# Editing a minibinder against rice salt stress-induced protein

The starting design was a helical minibinder of 64 residues, set against a surface made largely of strands on the salt stress-induced protein of Oryza sativa subsp. indica. All structures and binding outcomes here were computed, and none was measured in an experiment.

Target sequence: TLVKIGLWGGNGGSAQDISVPPKKLLGVTIYSSDAIRSIAFNYIGVDGQEYAIGPWGGGEGTSTEIKLGSSEHIKEISGTHGPVYDLADIVTYLKIVTSANNTYEAGVPNGKEFSIPLQDSGHVVGFFGRSGTLIDAIGIYVHP

Starting binder sequence: SKEFIKKLAKQVIKTQTKLETGKEVSDDLFDKLYSEVTEEVGPEDILSEGFELFLKAFKKAMSQ

Structure prediction before any mutation:
Amino acid sequence: TLVKIGLWGGNGGSAQDISVPPKKLLGVTIYSSDAIRSIAFNYIGVDGQEYAIGPWGGGEGTSTEIKLGSSEHIKEISGTHGPVYDLADIVTYLKIVTSANNTYEAGVPNGKEFSIPLQDSGHVVGFFGRSGTLIDAIGIYVHP
Amino acid sequence: SKEFIKKLAKQVIKTQTKLETGKEVSDDLFDKLYSEVTEEVGPEDILSEGFELFLKAFKKAMSQ
């Protein structure tokens, strides 16, 4: 069973989602400054095909690239959202921890915290959210 | 599969509720509120559409 968790963030921007249900996440690329500016990811769908999604949001900033090994999955995502750059509610920070204990951080903590500690309960296989020139809100797809 | 959803919801909701309120959700209260909210929105939506409803119900329970 595929489960959607979210959204965390504001109501600005446009809705972003995927159409083919995801089965396995391969990688994530995040651009950030004092906020999360863009996210892109690639996944294997239930149809066995690879999909490259995004980037959602704008470019520039610091690049954070996550390439997951064949048995590696994301076991925790956490972050913050709140006001930045005269915008009321934007995803400002993300922290991602993998099953290999690789830790990735993007952005700068600011605002209201959220935490999704999957551990061994499920795997992050995709994302949805809202974006304009930045990432307004983020959600995740989780598979057993 | 409904067992998976409830297990996941328990981990996420307890964590997020503690972040937002500073209070822990007991297992008994979680079971009660989970049942109530999933009757309204269904178990598949508990961690999206249903989380705000859960948090509101929890805050009401703690004020009594």

Helix 1 supplied most of the interface. Binder F4 and L8 lay against a hydrophobic patch that included target V3, I5, V142 and P144, while binder T15, Q16, L19 and E20 followed the target strand from K112 to P117. In a binder loop, L47 rested on target I5 and shared a backbone hydrogen bond with target G6. Below, residues belong to the binder unless marked as the target's.

## S48N

Loop residue S48 only grazed target K4 and G6. Compared with the starting design, S48N was predicted to preserve affinity. The asparagine brushed the same residues and target L7, apparently too lightly to matter. The starting design remained the current lead.

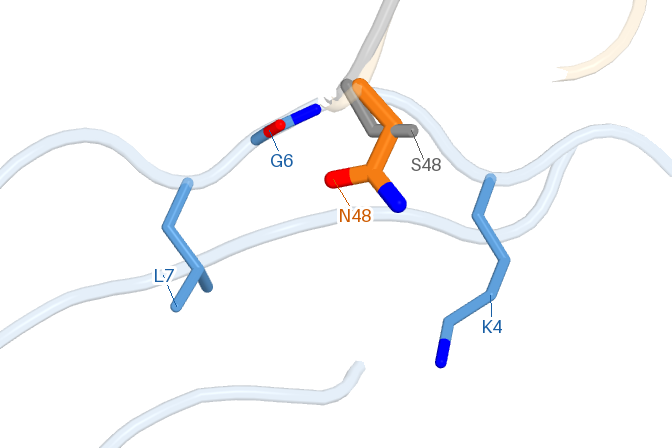
S48N beside target K4, G6 and L7, with the old side chain in gray, the new one in orange and target residues in blue. Only one of the repeated predictions is pictured each time, with dashes for its possible hydrogen bonds; the text counts only contacts that most of the models share.

## Q11W + E20D

In helix 1, Q11 hydrogen-bonded to target S121, and E20 formed a salt bridge with target K112. With both edits engineered in, the binder was predicted to be a looser partner, and they were dropped. W11 merely skimmed target P117 and S121, and the shorter D20 lost the salt bridge. Either lost polar interaction could have been responsible.

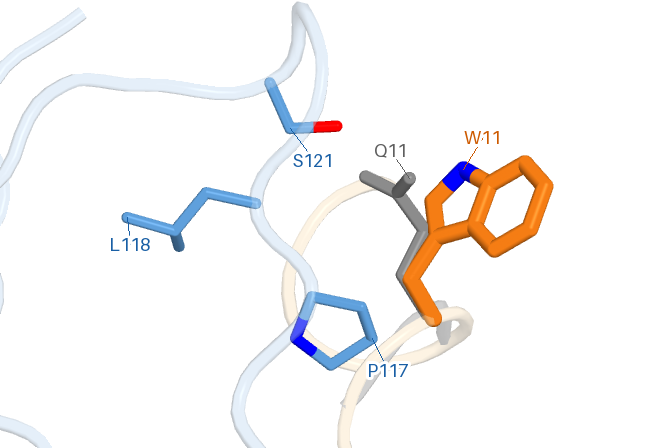
Q11W with target P117, L118 and S121.

## L53E

L53, in helix 3, had no lasting contact with the target. After L53E, the binder showed a large predicted gain in affinity and became the current lead.

E53 also stayed clear of the target. Elsewhere, F4 gained contact with target H143 and S48 with target K4, while Q16 and L19 lost their contacts with target S115. These shifts did not readily explain so large a gain. A charged side chain may have suited this position better than a hydrophobic one, influencing how the binder folded or sat.

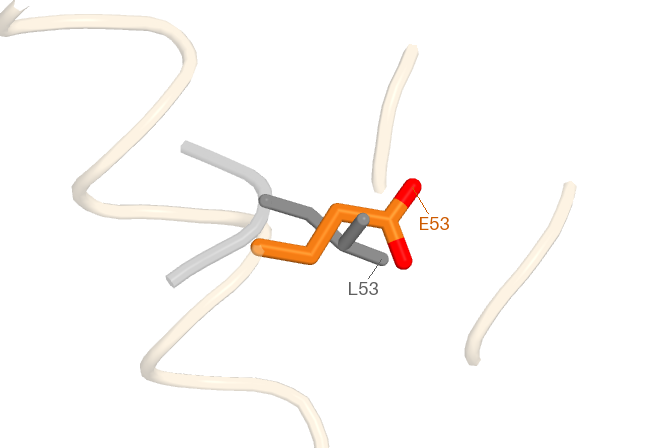
L53E, with no target residue near enough to be drawn.

## I13A + S63A

Neither I13 in helix 1 nor S63 in helix 3 consistently touched the target. The modeled complex suggested that the pair tightened binding, and this mutant became the current lead.

The alanines made no steady contacts either, but V12 now met target I5, T15 met target S115 and F4 met target T1, while Q11 lost its hydrogen bond to target S121. Alanine favors helices and may have helped seat the binder, although neither edit could be credited alone.

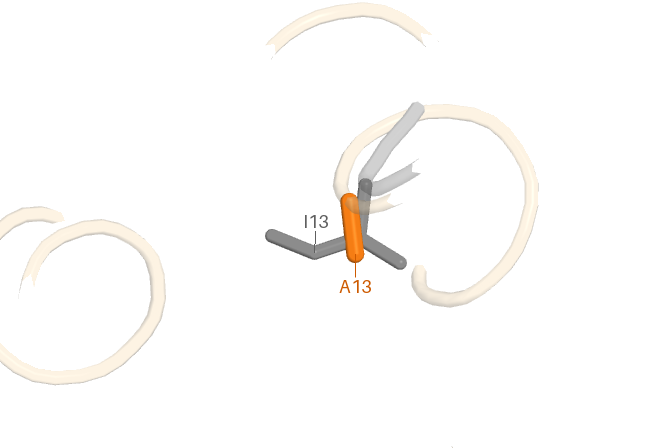
I13A, with no target residue close enough to appear.

## L47F

L47 held its loop against target I5 and G6 through its side chain and backbone, respectively. Compared with the current lead, L47F was predicted to reduce affinity sharply and was discarded. The phenylalanine reached target V3 and I5, but the backbone bond to target G6 disappeared, as did a bond from Q11 to the backbone of target P117. The larger ring probably pushed the loop out of register.

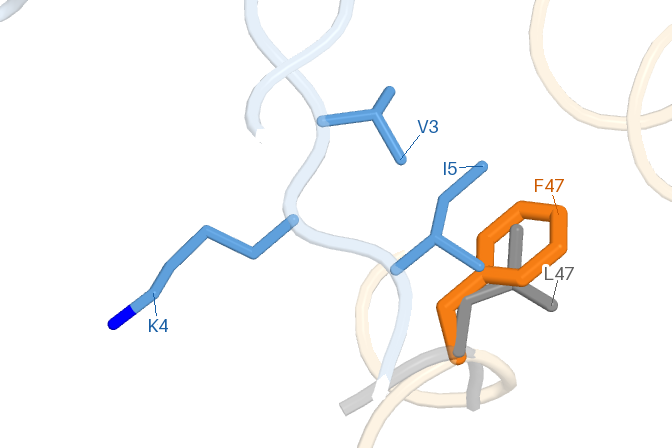
L47F with target V3, K4 and I5.

## Q16F + L47P

Q16, in helix 1, lay against target F114 and hydrogen-bonded to the backbone of target E113, while L47 engaged target I5 and G6. With these edits built in, the binder was expected to be a far looser partner, so the current lead was kept.

The mutant could not be placed reliably on the target, leaving no contacts to interpret. Both edits were chemically suspect: phenylalanine cannot replace glutamine's side-chain hydrogen bond, and proline constrains the backbone and lacks an amide hydrogen.

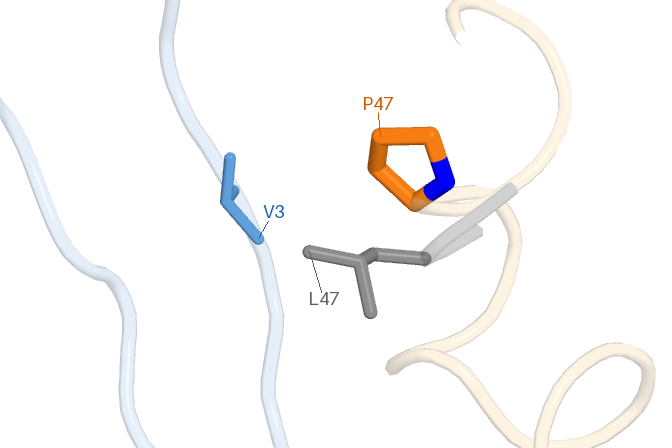
L47P near target V3, with the old binder superimposed on the new pose.

## L8F

In the current lead, L8 of helix 1 nestled against target V3 and V142. After L8F, the binder showed a large loss in predicted affinity, and the edit was set aside. The ring touched target I5, L118, S121 and V142 but gave up target V3. V12 also left target I5, and Q11 lost its bond to target P117. The extra bulk likely displaced the helix at a cost that the new contacts could not repay.

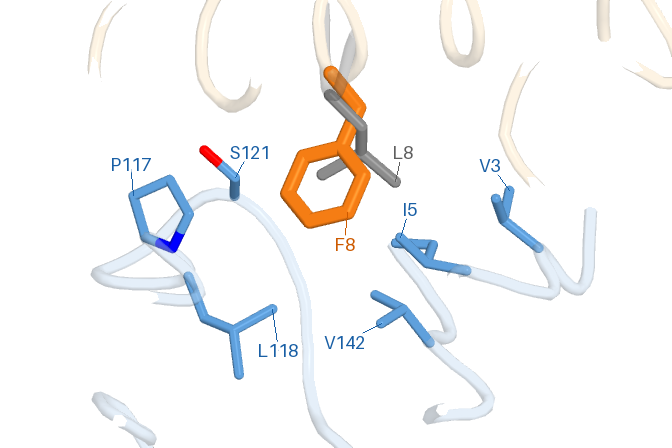
L8F among target V3, I5, P117, L118, S121 and V142.

## Q11G + T15G

Q11 hydrogen-bonded to the backbone of target P117, and T15, one helical turn along, rested on target S115 and P117. The modeled complex suggested that the two glycines greatly loosened binding, and neither was retained. Both positions lost their hold on the target. Glycine removes the side chain and also tends to destabilize helices, so both effects may have contributed.

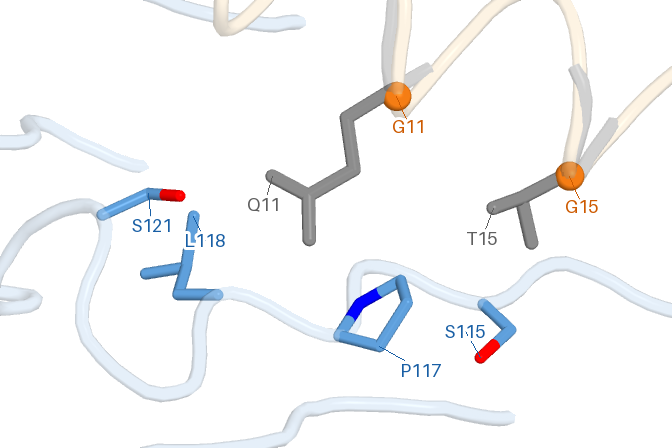
Q11G + T15G with target S115, P117, L118 and S121.

## L8I

L8, which contacted target V3 and V142, was exchanged for its isomer. Relative to the current lead, L8I was predicted to reduce affinity, so leucine stayed. I8 made only glancing contact with target I5, L118 and S121. Isoleucine branches closer to the backbone, which suggested that this site depended on shape as well as hydrophobicity.

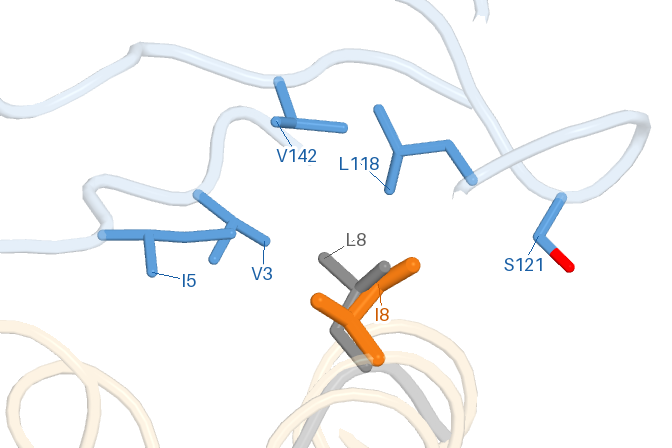
L8I among target V3, I5, L118, S121 and V142.

## V12I

V12, in helix 1, sat against target I5. With V12I engineered in, the binder was predicted to be a looser partner, and valine was kept. I12 touched both target I5 and I116, but L8 lost target V142 and Q11 lost its bond to target P117. Even one added carbon may have been enough to shift the helix.

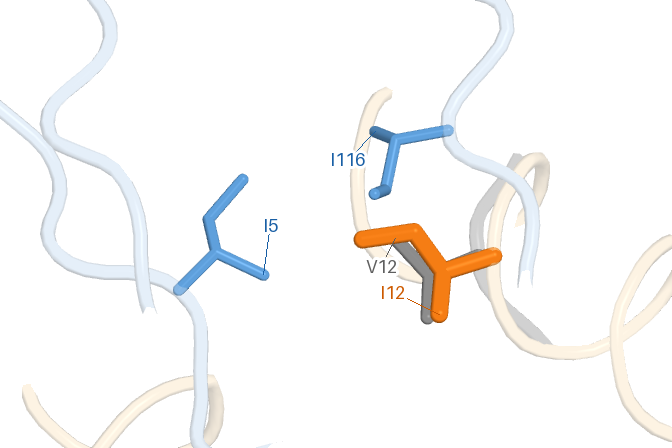
V12I with target I5 and I116.

## E20D + E44Y + S48N + M62L

In the current lead, E20 no longer held the target steadily. Loop residue E44 and M62 in helix 3 also lacked stable contacts, and S48 grazed target K4 and G6. After these edits, the binder showed predicted parity in affinity with the current lead, which stayed in place.

N48 lay against target K4 and F128 and hydrogen-bonded to the backbone of target G6. D20 brushed target E113, while Y44 and L62 remained unengaged. The asparagine's new contacts were perhaps worth little, or were offset by the other edits.

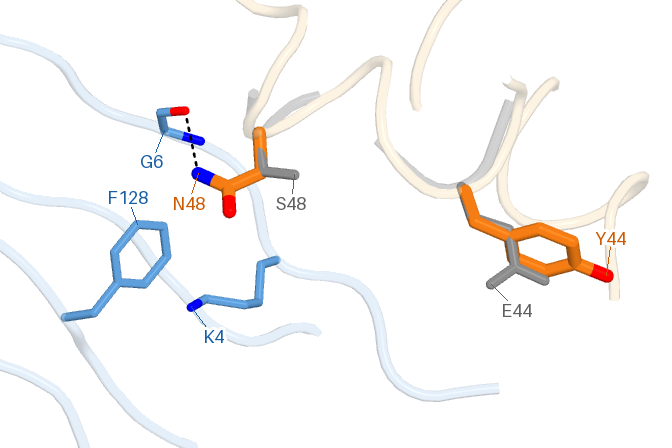
S48N + E44Y with target K4, G6 and F128.

## A13I + E40K + S48N + A63S

This mutant reverted both introduced alanines, reversed the charge at E40 in helix 2 and replaced S48, the only one of these residues to touch the target even lightly. The modeled complex suggested essentially unchanged binding, and the edits were not adopted.

N48 bonded to the backbone of target K4, while the other new residues made no lasting contact. V12 lost target I5. The accompanying edits may have masked a cost of removing the alanines, but their effects could not be separated.

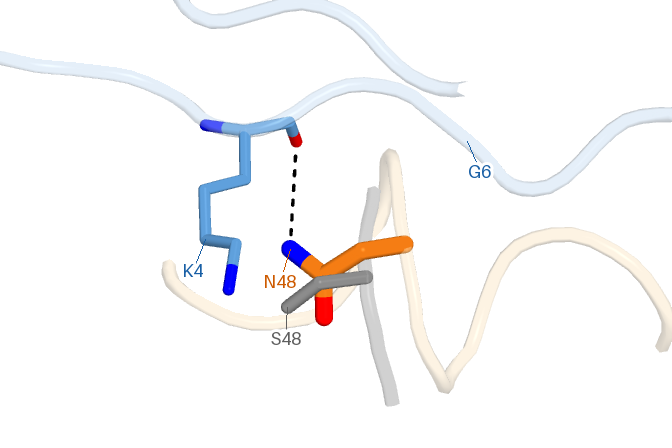
S48N with target K4 and G6.

## E20D + P43E + S48N + K56E

E20, loop residue P43 and K56 in helix 3 had no stable target partners, and S48 skimmed target K4 and G6. Compared with the current lead, the combination was predicted to enhance affinity, and all four edits were carried forward.

N48 again met target K4, F128 and the backbone of target G6, D20 brushed target E113, and Q16 gained a hydrogen bond to target W8. These features had also appeared in E20D + E44Y + S48N + M62L without a predicted gain. E43 and E56 did not engage the target, so any contribution from them was probably indirect, perhaps through charge or loop geometry.

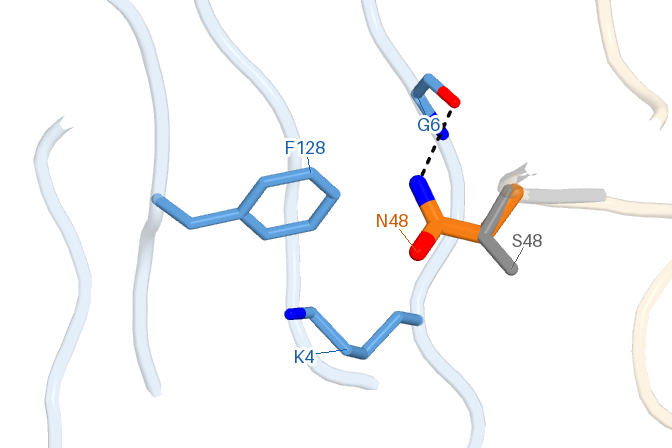
S48N with target K4, G6 and F128.

## L8Y + F51S

L8 contacted target V3 and V142, while F51 in helix 3 covered target I5, G6, L7 and W8. With both edits introduced, the binder was predicted to be a much looser partner, and the current lead stood.

Y8 spread across target V3, I5, L118, S121 and V142 and bonded to the backbone of target S121. S51 offered only a hydrogen bond to the backbone of target G6. Losing the broad aromatic contact at position 51 was plausibly costly, but the L8F result made the ring at position 8 suspect too.

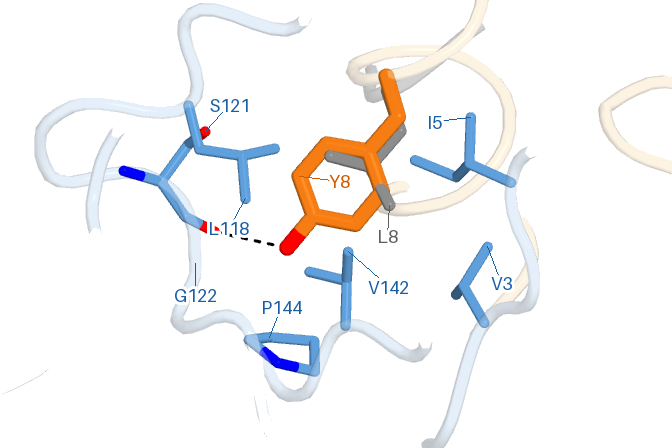
L8Y among target V3, I5, L118, S121, G122, V142 and P144.

## The resulting design

The best design carried I13A + E20D + P43E + S48N + L53E + K56E + S63A. It was predicted to bind far better than the starting design, with a confidently modeled interface.

Final binder sequence: SKEFIKKLAKQVAKTQTKLDTGKEVSDDLFDKLYSEVTEEVGEEDILNEGFEEFLEAFKKAMAQ

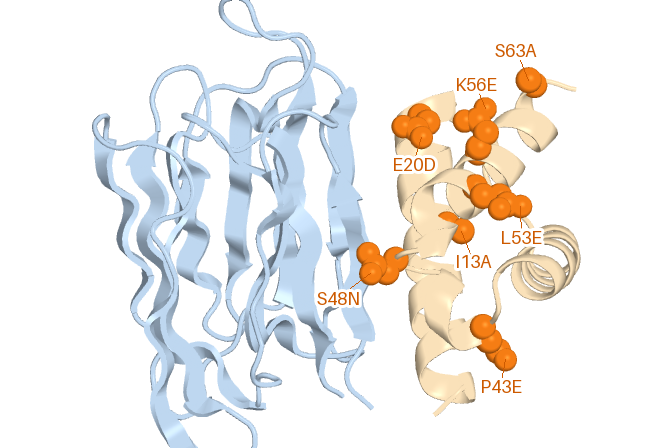
The whole final complex, with the target in pale blue, the binder in pale orange and side chains that differ from the start as orange spheres.

## What this target wanted from a binder

The predictions favored closely fitted hydrophobic side chains: F4 and L8 around target V3, V12 and L47 on target I5, and F51 along target I5 to W8. Beside them, polar Q11, T15 and Q16, together with L19, followed the target strand from E113 to P117. Hydrogen bonds to the target backbone came from both glutamines, from L47 and from N48, although asparagine alone brought no predicted gain. Away from the interface, the predictions favored glutamate at position 53 and, within combined edits, alanines and further acidic residues.

The changes to avoid, by these predictions, were added bulk at positions 8, 12 and 47 and altered branching at position 8. Combinations that removed the polar side chains at 11, 15 or 16, put proline at 47 or took the ring from 51 were also disfavored. Touching more of the target did not reliably improve predicted binding when existing packing and backbone hydrogen bonds were lost in exchange.